The binder covered a surface of strands and adjoining loops, with aromatic side chains set among charged and polar ones, on an AA1-like domain-containing protein from Pleosporales. All structures were computed, and the binding outcomes were predictions drawn from those models rather than measurements.

Target sequence: MQFSTILASTVLAFATGITAAPTPGQVTLRIFNDQSGINSEATIAADGKPNYITTIFANTAIGNAGFVGTSAQLVQFSDTTKCTLVNQNGWNWTIELDGRSKNFADLDGDVTKPIPTWIGGFTFQCSQA

Starting binder, a 63-residue minibinder: GPPRYINDDAIRFLRRMARWELNNGGVEAAIEFSRETFPDPDQAEQARRILEEVIREWERERQ

Predicted complex (target, then binder):
């Protein structure tokens, strides 16, 4: 019976058709809504490309609750990681995060009490060394 | 390399949420919250010190 051999050959052909490039490091972003007590995470490649919040947090607690957050945290990153959350739907707004001095940020800038912020119009992008 | 620090935004967040946990679940809930939020060993040590201050303040308010 040679049926299984043919399937194995097909799988190997697909595997050899992909040229291995250096894999960019990964960054994991956690979004909190500390008024509702929920949080969830999303992981992206640190390749500089924009990632829509509605895509990477889809089917997560934050996404299922409507993409509202109060704080953002880098949870998986390197010392050279540089990230932004950028509003793509409305006025220009950029929140910076990095792997050294600012791996946690309030989303609304209120130092005394966080105001829940809709981030469904944002992109998240990171680079690292 | 140098240890990863908790920045001012994270400190304010930790203090606010720890007080909520203390009021609603006591010391054990606040400790668990801190561990889950800051898994990095350097940040976890800093968070523990901050949490000890918050617990002491909370206990004094209840006397």

The binder's first helix lay across target Phe32, Asp34 and Phe104, while its N-terminal loop reached target Arg100. Each candidate carried replacements in the binder and was compared with the reference, the best design up to that point.

The first candidate, D9G, replaced an aspartate that rested against target Phe104 and hydrogen-bonded to the backbone of target Asp106. Predicted binding was greatly reduced, and no reliable complex emerged. Glycine probably cost both the side-chain anchor and some stability in the first helix.

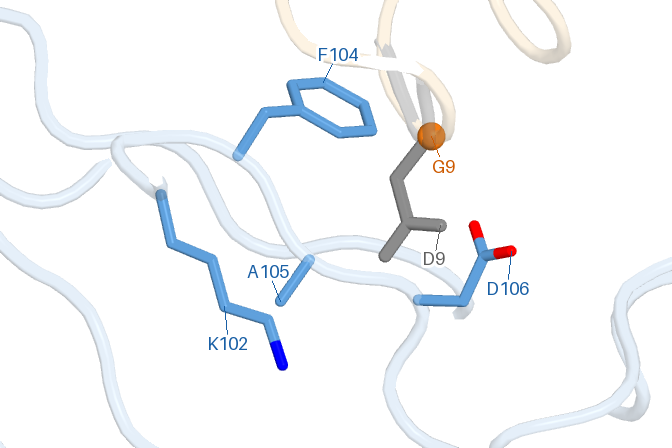
D9G overlaid on the reference pose near target Lys102, Phe104, Ala105 and Asp106, with the old side chain gray, the new residue orange and target residues blue. Each close-up shows one of several predicted models, with close polar atoms joined by dashes; the description keeps to bonds found in a majority of the models.

W20K and E45R replaced residues of the first and third helices that had no consistent target contact. Predicted binding improved, and this candidate became the reference. Lys20 hydrogen-bonded to the backbone of target Asp34, while Arg45 made no lasting contact. A flexible amine plausibly suited this acidic loop, although neither replacement was tested alone.

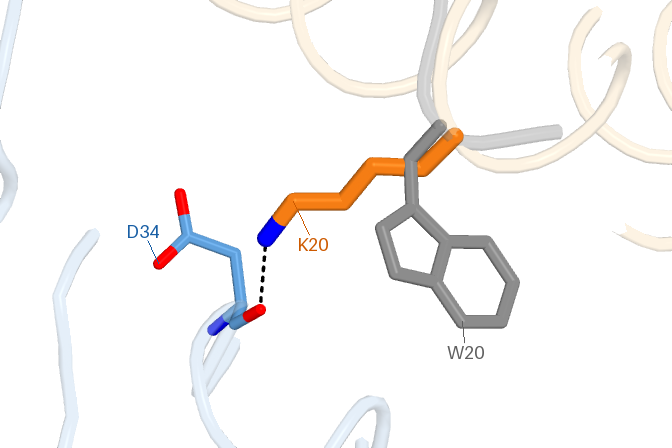
W20K beside target Asp34.

F13M changed the first-helix ring that lay against target Phe32 and Phe104. The result was a large reduction in predicted binding, with no dependable placement of the binder. Methionine, though hydrophobic, probably could not reproduce the fit of a flat ring against these aromatics.

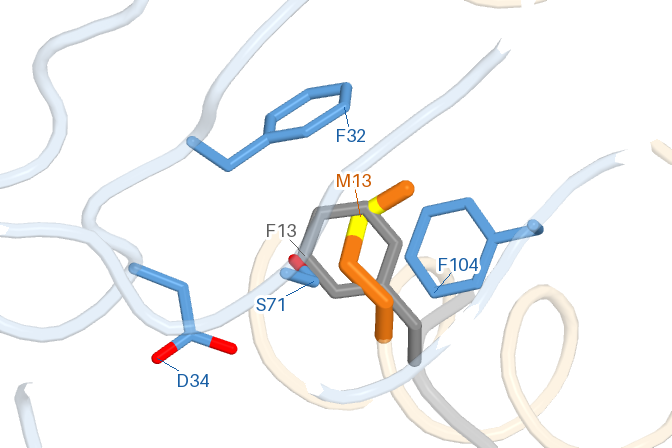
F13M among target Phe32, Asp34, Ser71 and Phe104.

F13I altered the same ring, together with E36G in the second helix, where the glutamate's backbone hydrogen-bonded to target Arg30. Predicted binding fell sharply, and the binder's position became uncertain. Branched isoleucine may have fitted the aromatic site poorly, or glycine may have loosened the helix.

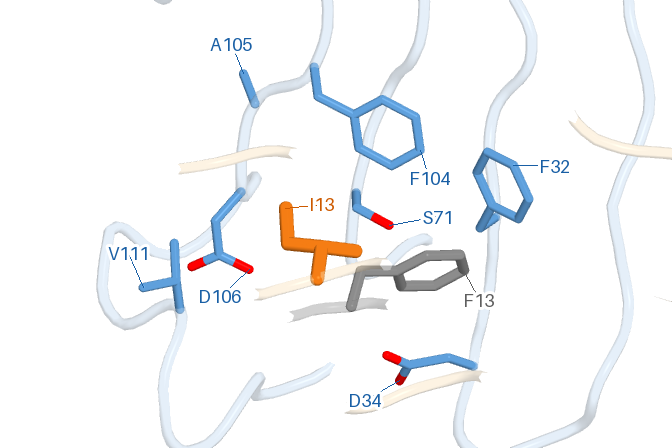
F13I with nearby target residues, including Phe32, Ser71 and Phe104.

Next, F13Y was paired with N7F, which replaced a loop asparagine hydrogen-bonded to the backbones of target Ser101 and Phe104. Predicted binding was strongly reduced, and no convincing complex formed. Phenylalanine could not supply the asparagine's side-chain hydrogen bonds, and tyrosine's hydroxyl may have been an additional burden.

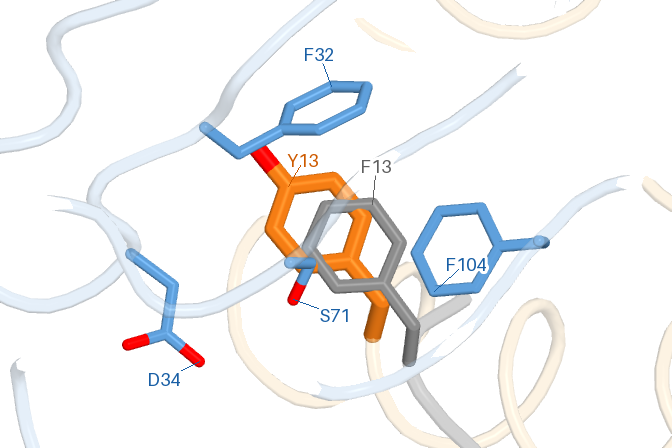
F13Y near target Phe32, Asp34, Ser71 and Phe104.

E21H changed a first-helix residue with no stable contact, and Q43E changed a third-helix glutamine hydrogen-bonded to target Asn103. The pair improved predicted binding and was carried forward. Glu43 kept the bond, and His21 remained unengaged. Binder Arg4 exchanged a backbone hydrogen bond with target Phe77 for one with target Gly99, coming close to the like-charged target Arg100, and binder Asn7 lost its bond to target Ser101. Glutamate may have been the better hydrogen-bond acceptor, but these mixed changes did not establish a cause.

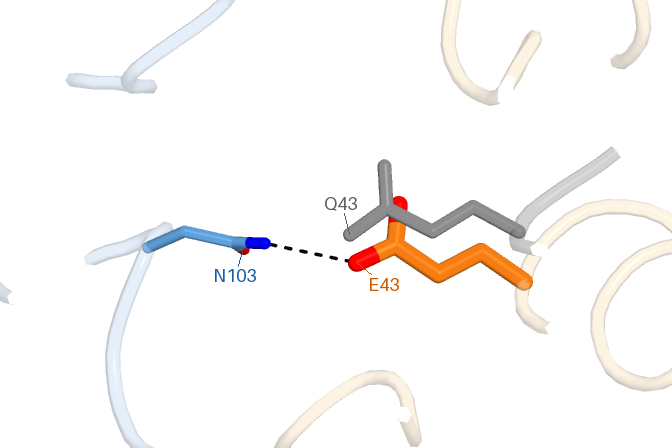
Q43E beside target Asn103.

E36L and E43S replaced, respectively, a glutamate that grazed target Arg30 and the one bonded to target Asn103. Predicted binding dropped steeply, leaving no trustworthy pose. Serine was probably too short to reach its partner, while leucine removed a negative charge near the arginine.

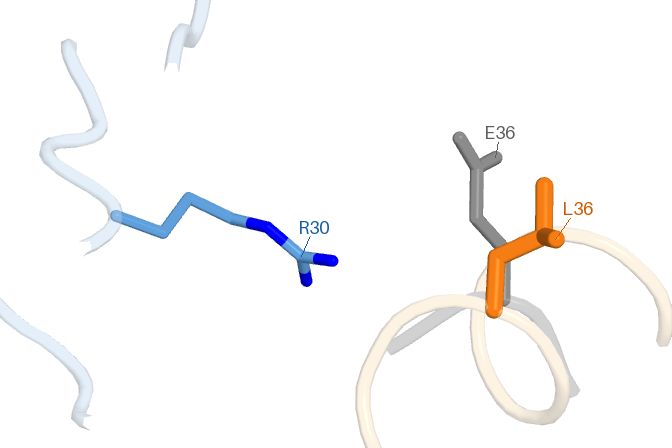
E36L beside target Arg30.

R16N and M17Y changed neighbors in the first helix. Arg16 had formed a salt bridge with target Asp34 and leaned against target Pro114, and Met17 also touched that aspartate. Predicted binding was reduced. Tyr17 preserved its contact, but Asn16 only brushed the proline, making the lost salt bridge a likely contributor.

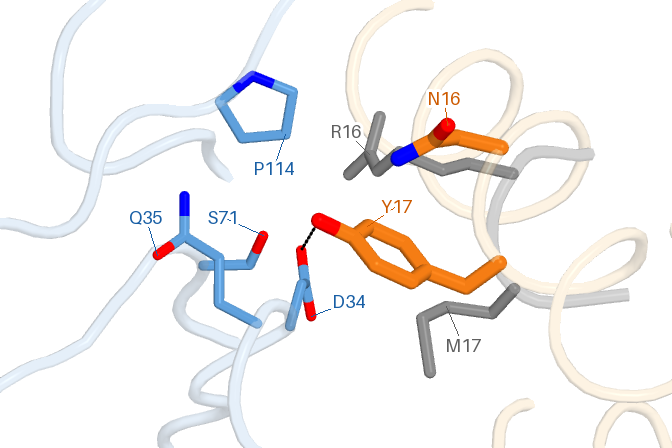
R16N and M17Y near target Asp34, Gln35, Ser71 and Pro114.

R16S replaced the same arginine, alongside P3L in the N-terminal loop, where the proline's backbone hydrogen-bonded to target Arg100. This candidate also showed reduced predicted binding. Neither new residue held a contact, binder Pro2 lost its bond to target Arg100, and binder Arg4 lost its bond to target Gly99. Proline's rigidity may have organized this loop, although the missing salt bridge could also account for the decline.

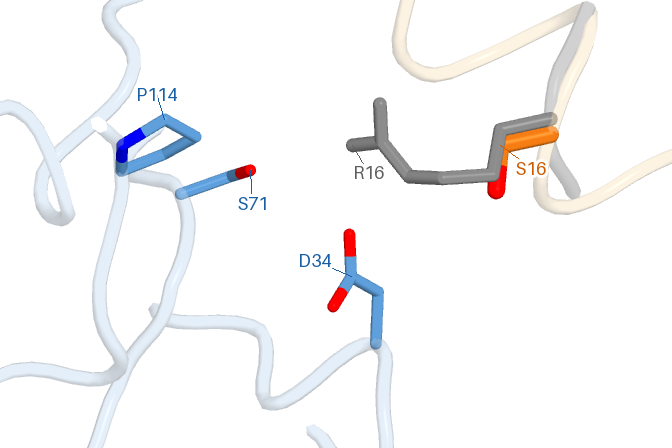
R16S near target Asp34, Ser71 and Pro114.

K20F replaced the lysine bonded to the backbone of target Asp34, and F38L a loop residue in marginal contact with target Gln73. A large reduction in predicted binding followed. Phe20 found no steady partner, while Leu38 kept the marginal contact. The lost hydrogen bond probably mattered, but the starting design had lacked it too, so altered packing within the binder may have contributed.

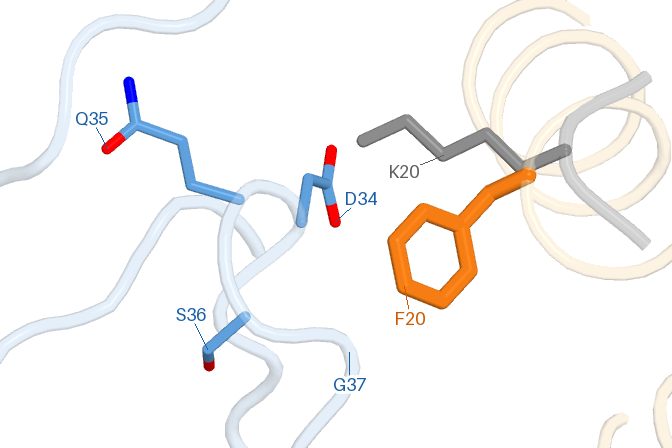
K20F near target Asp34, Gln35, Ser36 and Gly37.

F13Y was then combined with R16I. In this reference, Phe13 touched target Phe32, Asp34, Ser71 and Phe104, while Arg16 met target Asp34 and Pro114. Predicted binding was greatly reduced. Tyr13 kept the ring's contacts except that with the serine, and Ile16 made none consistently. Tyrosine could therefore occupy the site, and its effect could not be separated from the loss of the salt bridge.

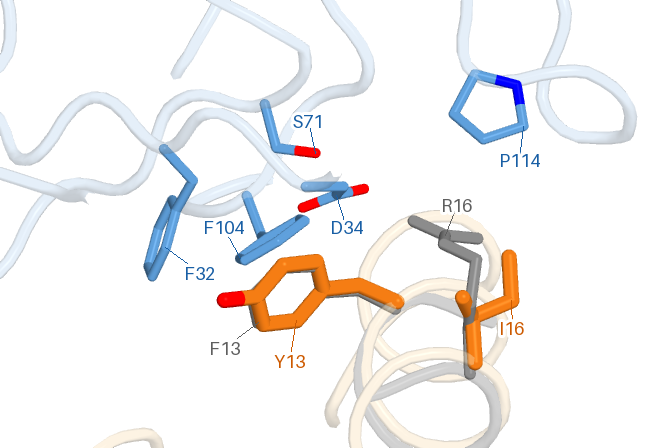
F13Y and R16I among target Phe32, Asp34, Ser71, Phe104 and Pro114.

I6L exchanged an N-terminal loop residue that had no persistent target contact. Predicted binding was improved, making this candidate the reference. Leu6 did not engage the target either, so the contacts left the gain unexplained. A subtle change in loop shape or internal packing was possible.

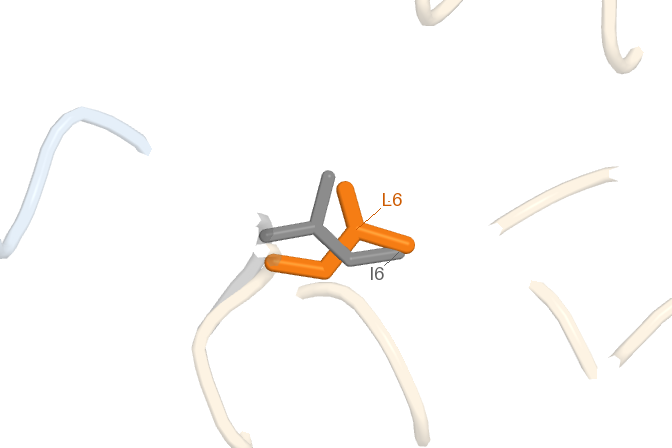
I6L, with no target residue close enough to be drawn.

D9Q replaced the aspartate that now lay against target Ala105 and Asp106 and hydrogen-bonded to the latter's backbone. The replacement reduced predicted binding. Gln9 retained the same contacts, which therefore offered no explanation. Considered with D9G, the result suggested that aspartate's short reach or negative charge suited this site.

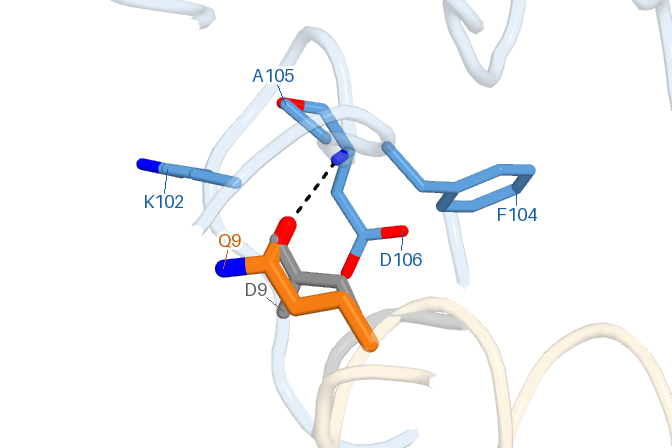
D9Q near target Lys102, Phe104, Ala105 and Asp106.

E32R in the second helix and P39T in the following loop changed residues without regular target contacts. Predicted binding was essentially unchanged, and the reference was kept. Neither new residue engaged the target, consistent with tolerance for change away from the interface.

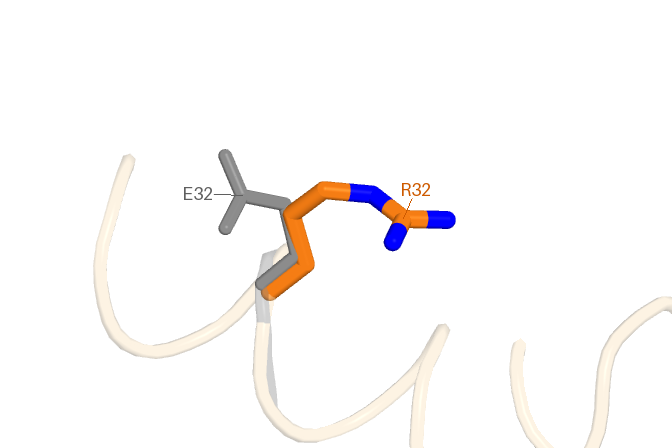
E32R, with no target residue near enough to be shown.

A10I replaced a first-helix alanine resting against target Phe104, and E43P replaced the glutamate bonded to target Asn103. Predicted binding declined severely, and the model settled on no credible arrangement. Isoleucine may have crowded the target's ring, while proline could not make the side-chain bond and may have distorted the third helix.

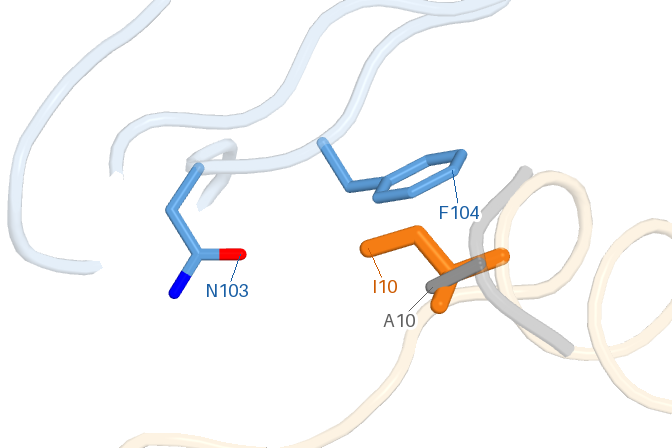
A10I overlaid on the reference pose near target Asn103 and Phe104.

A18G changed a first-helix alanine that made no sustained target contact. Predicted binding stayed about the same, so the replacement was not adopted. Gly18 also remained clear of the target. Its tolerance here suggested that D9G had failed through more than helix flexibility alone.

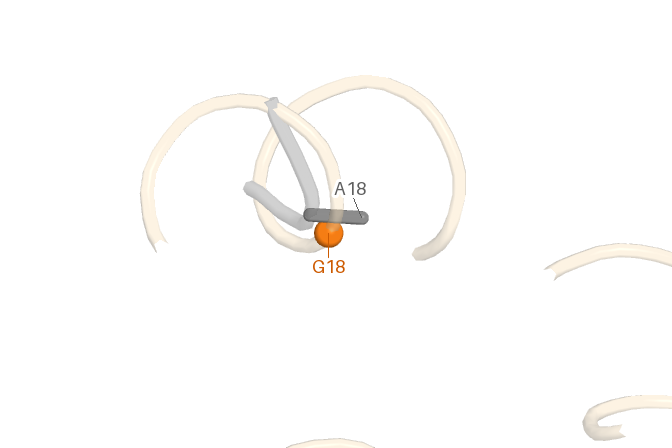
A18G, with no target residue within drawing range.

The best design overall was the I6L candidate, which also carried W20K, E21H, Q43E and E45R. Its predicted binding was greatly improved over the start, and its interface was modeled with confidence.

Final binder: GPPRYLNDDAIRFLRRMARKHLNNGGVEAAIEFSRETFPDPDEARQARRILEEVIREWERERQ

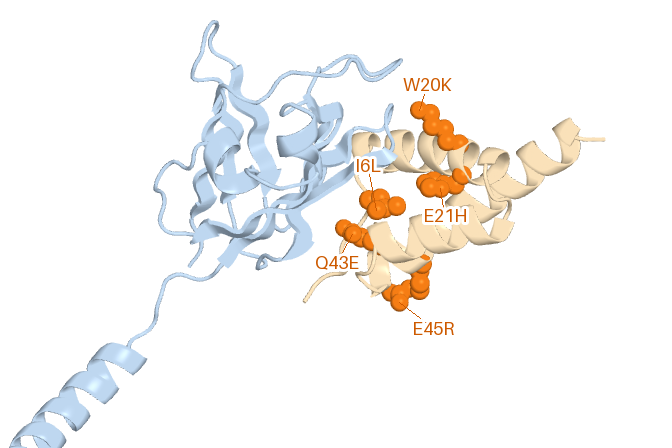
The final complex, with the target pale blue, the binder pale orange and side chains differing from the start shown as orange spheres.

The predictions favored a binder with an aromatic center and well-placed polar groups around it. The clearest preferences, supported by single replacements, were for binder Phe13 against target Phe32, Ser71 and Phe104, and binder Asp9 at the backbone of target Asp106. Paired replacements suggested long, positive side chains at binder positions 16 and 20 for the target's Asp34 loop, a small residue at 10 against target Phe104, asparagine at 7 for that residue's backbone, and glutamate at 43 for target Asn103. Backbone hydrogen bonds from binder Pro2 and Pro3 to target Arg100, and from binder Thr37 to target Arg30 and Gln73, held the edges, along with the salt bridge from binder Arg4 to target Asp79. Leucine was preferred at binder position 6 despite making no steady contact. The predictions argued against replacing the central phenylalanine, adding bulk at binder position 10, and exchanging the polar anchors for shorter or hydrophobic side chains.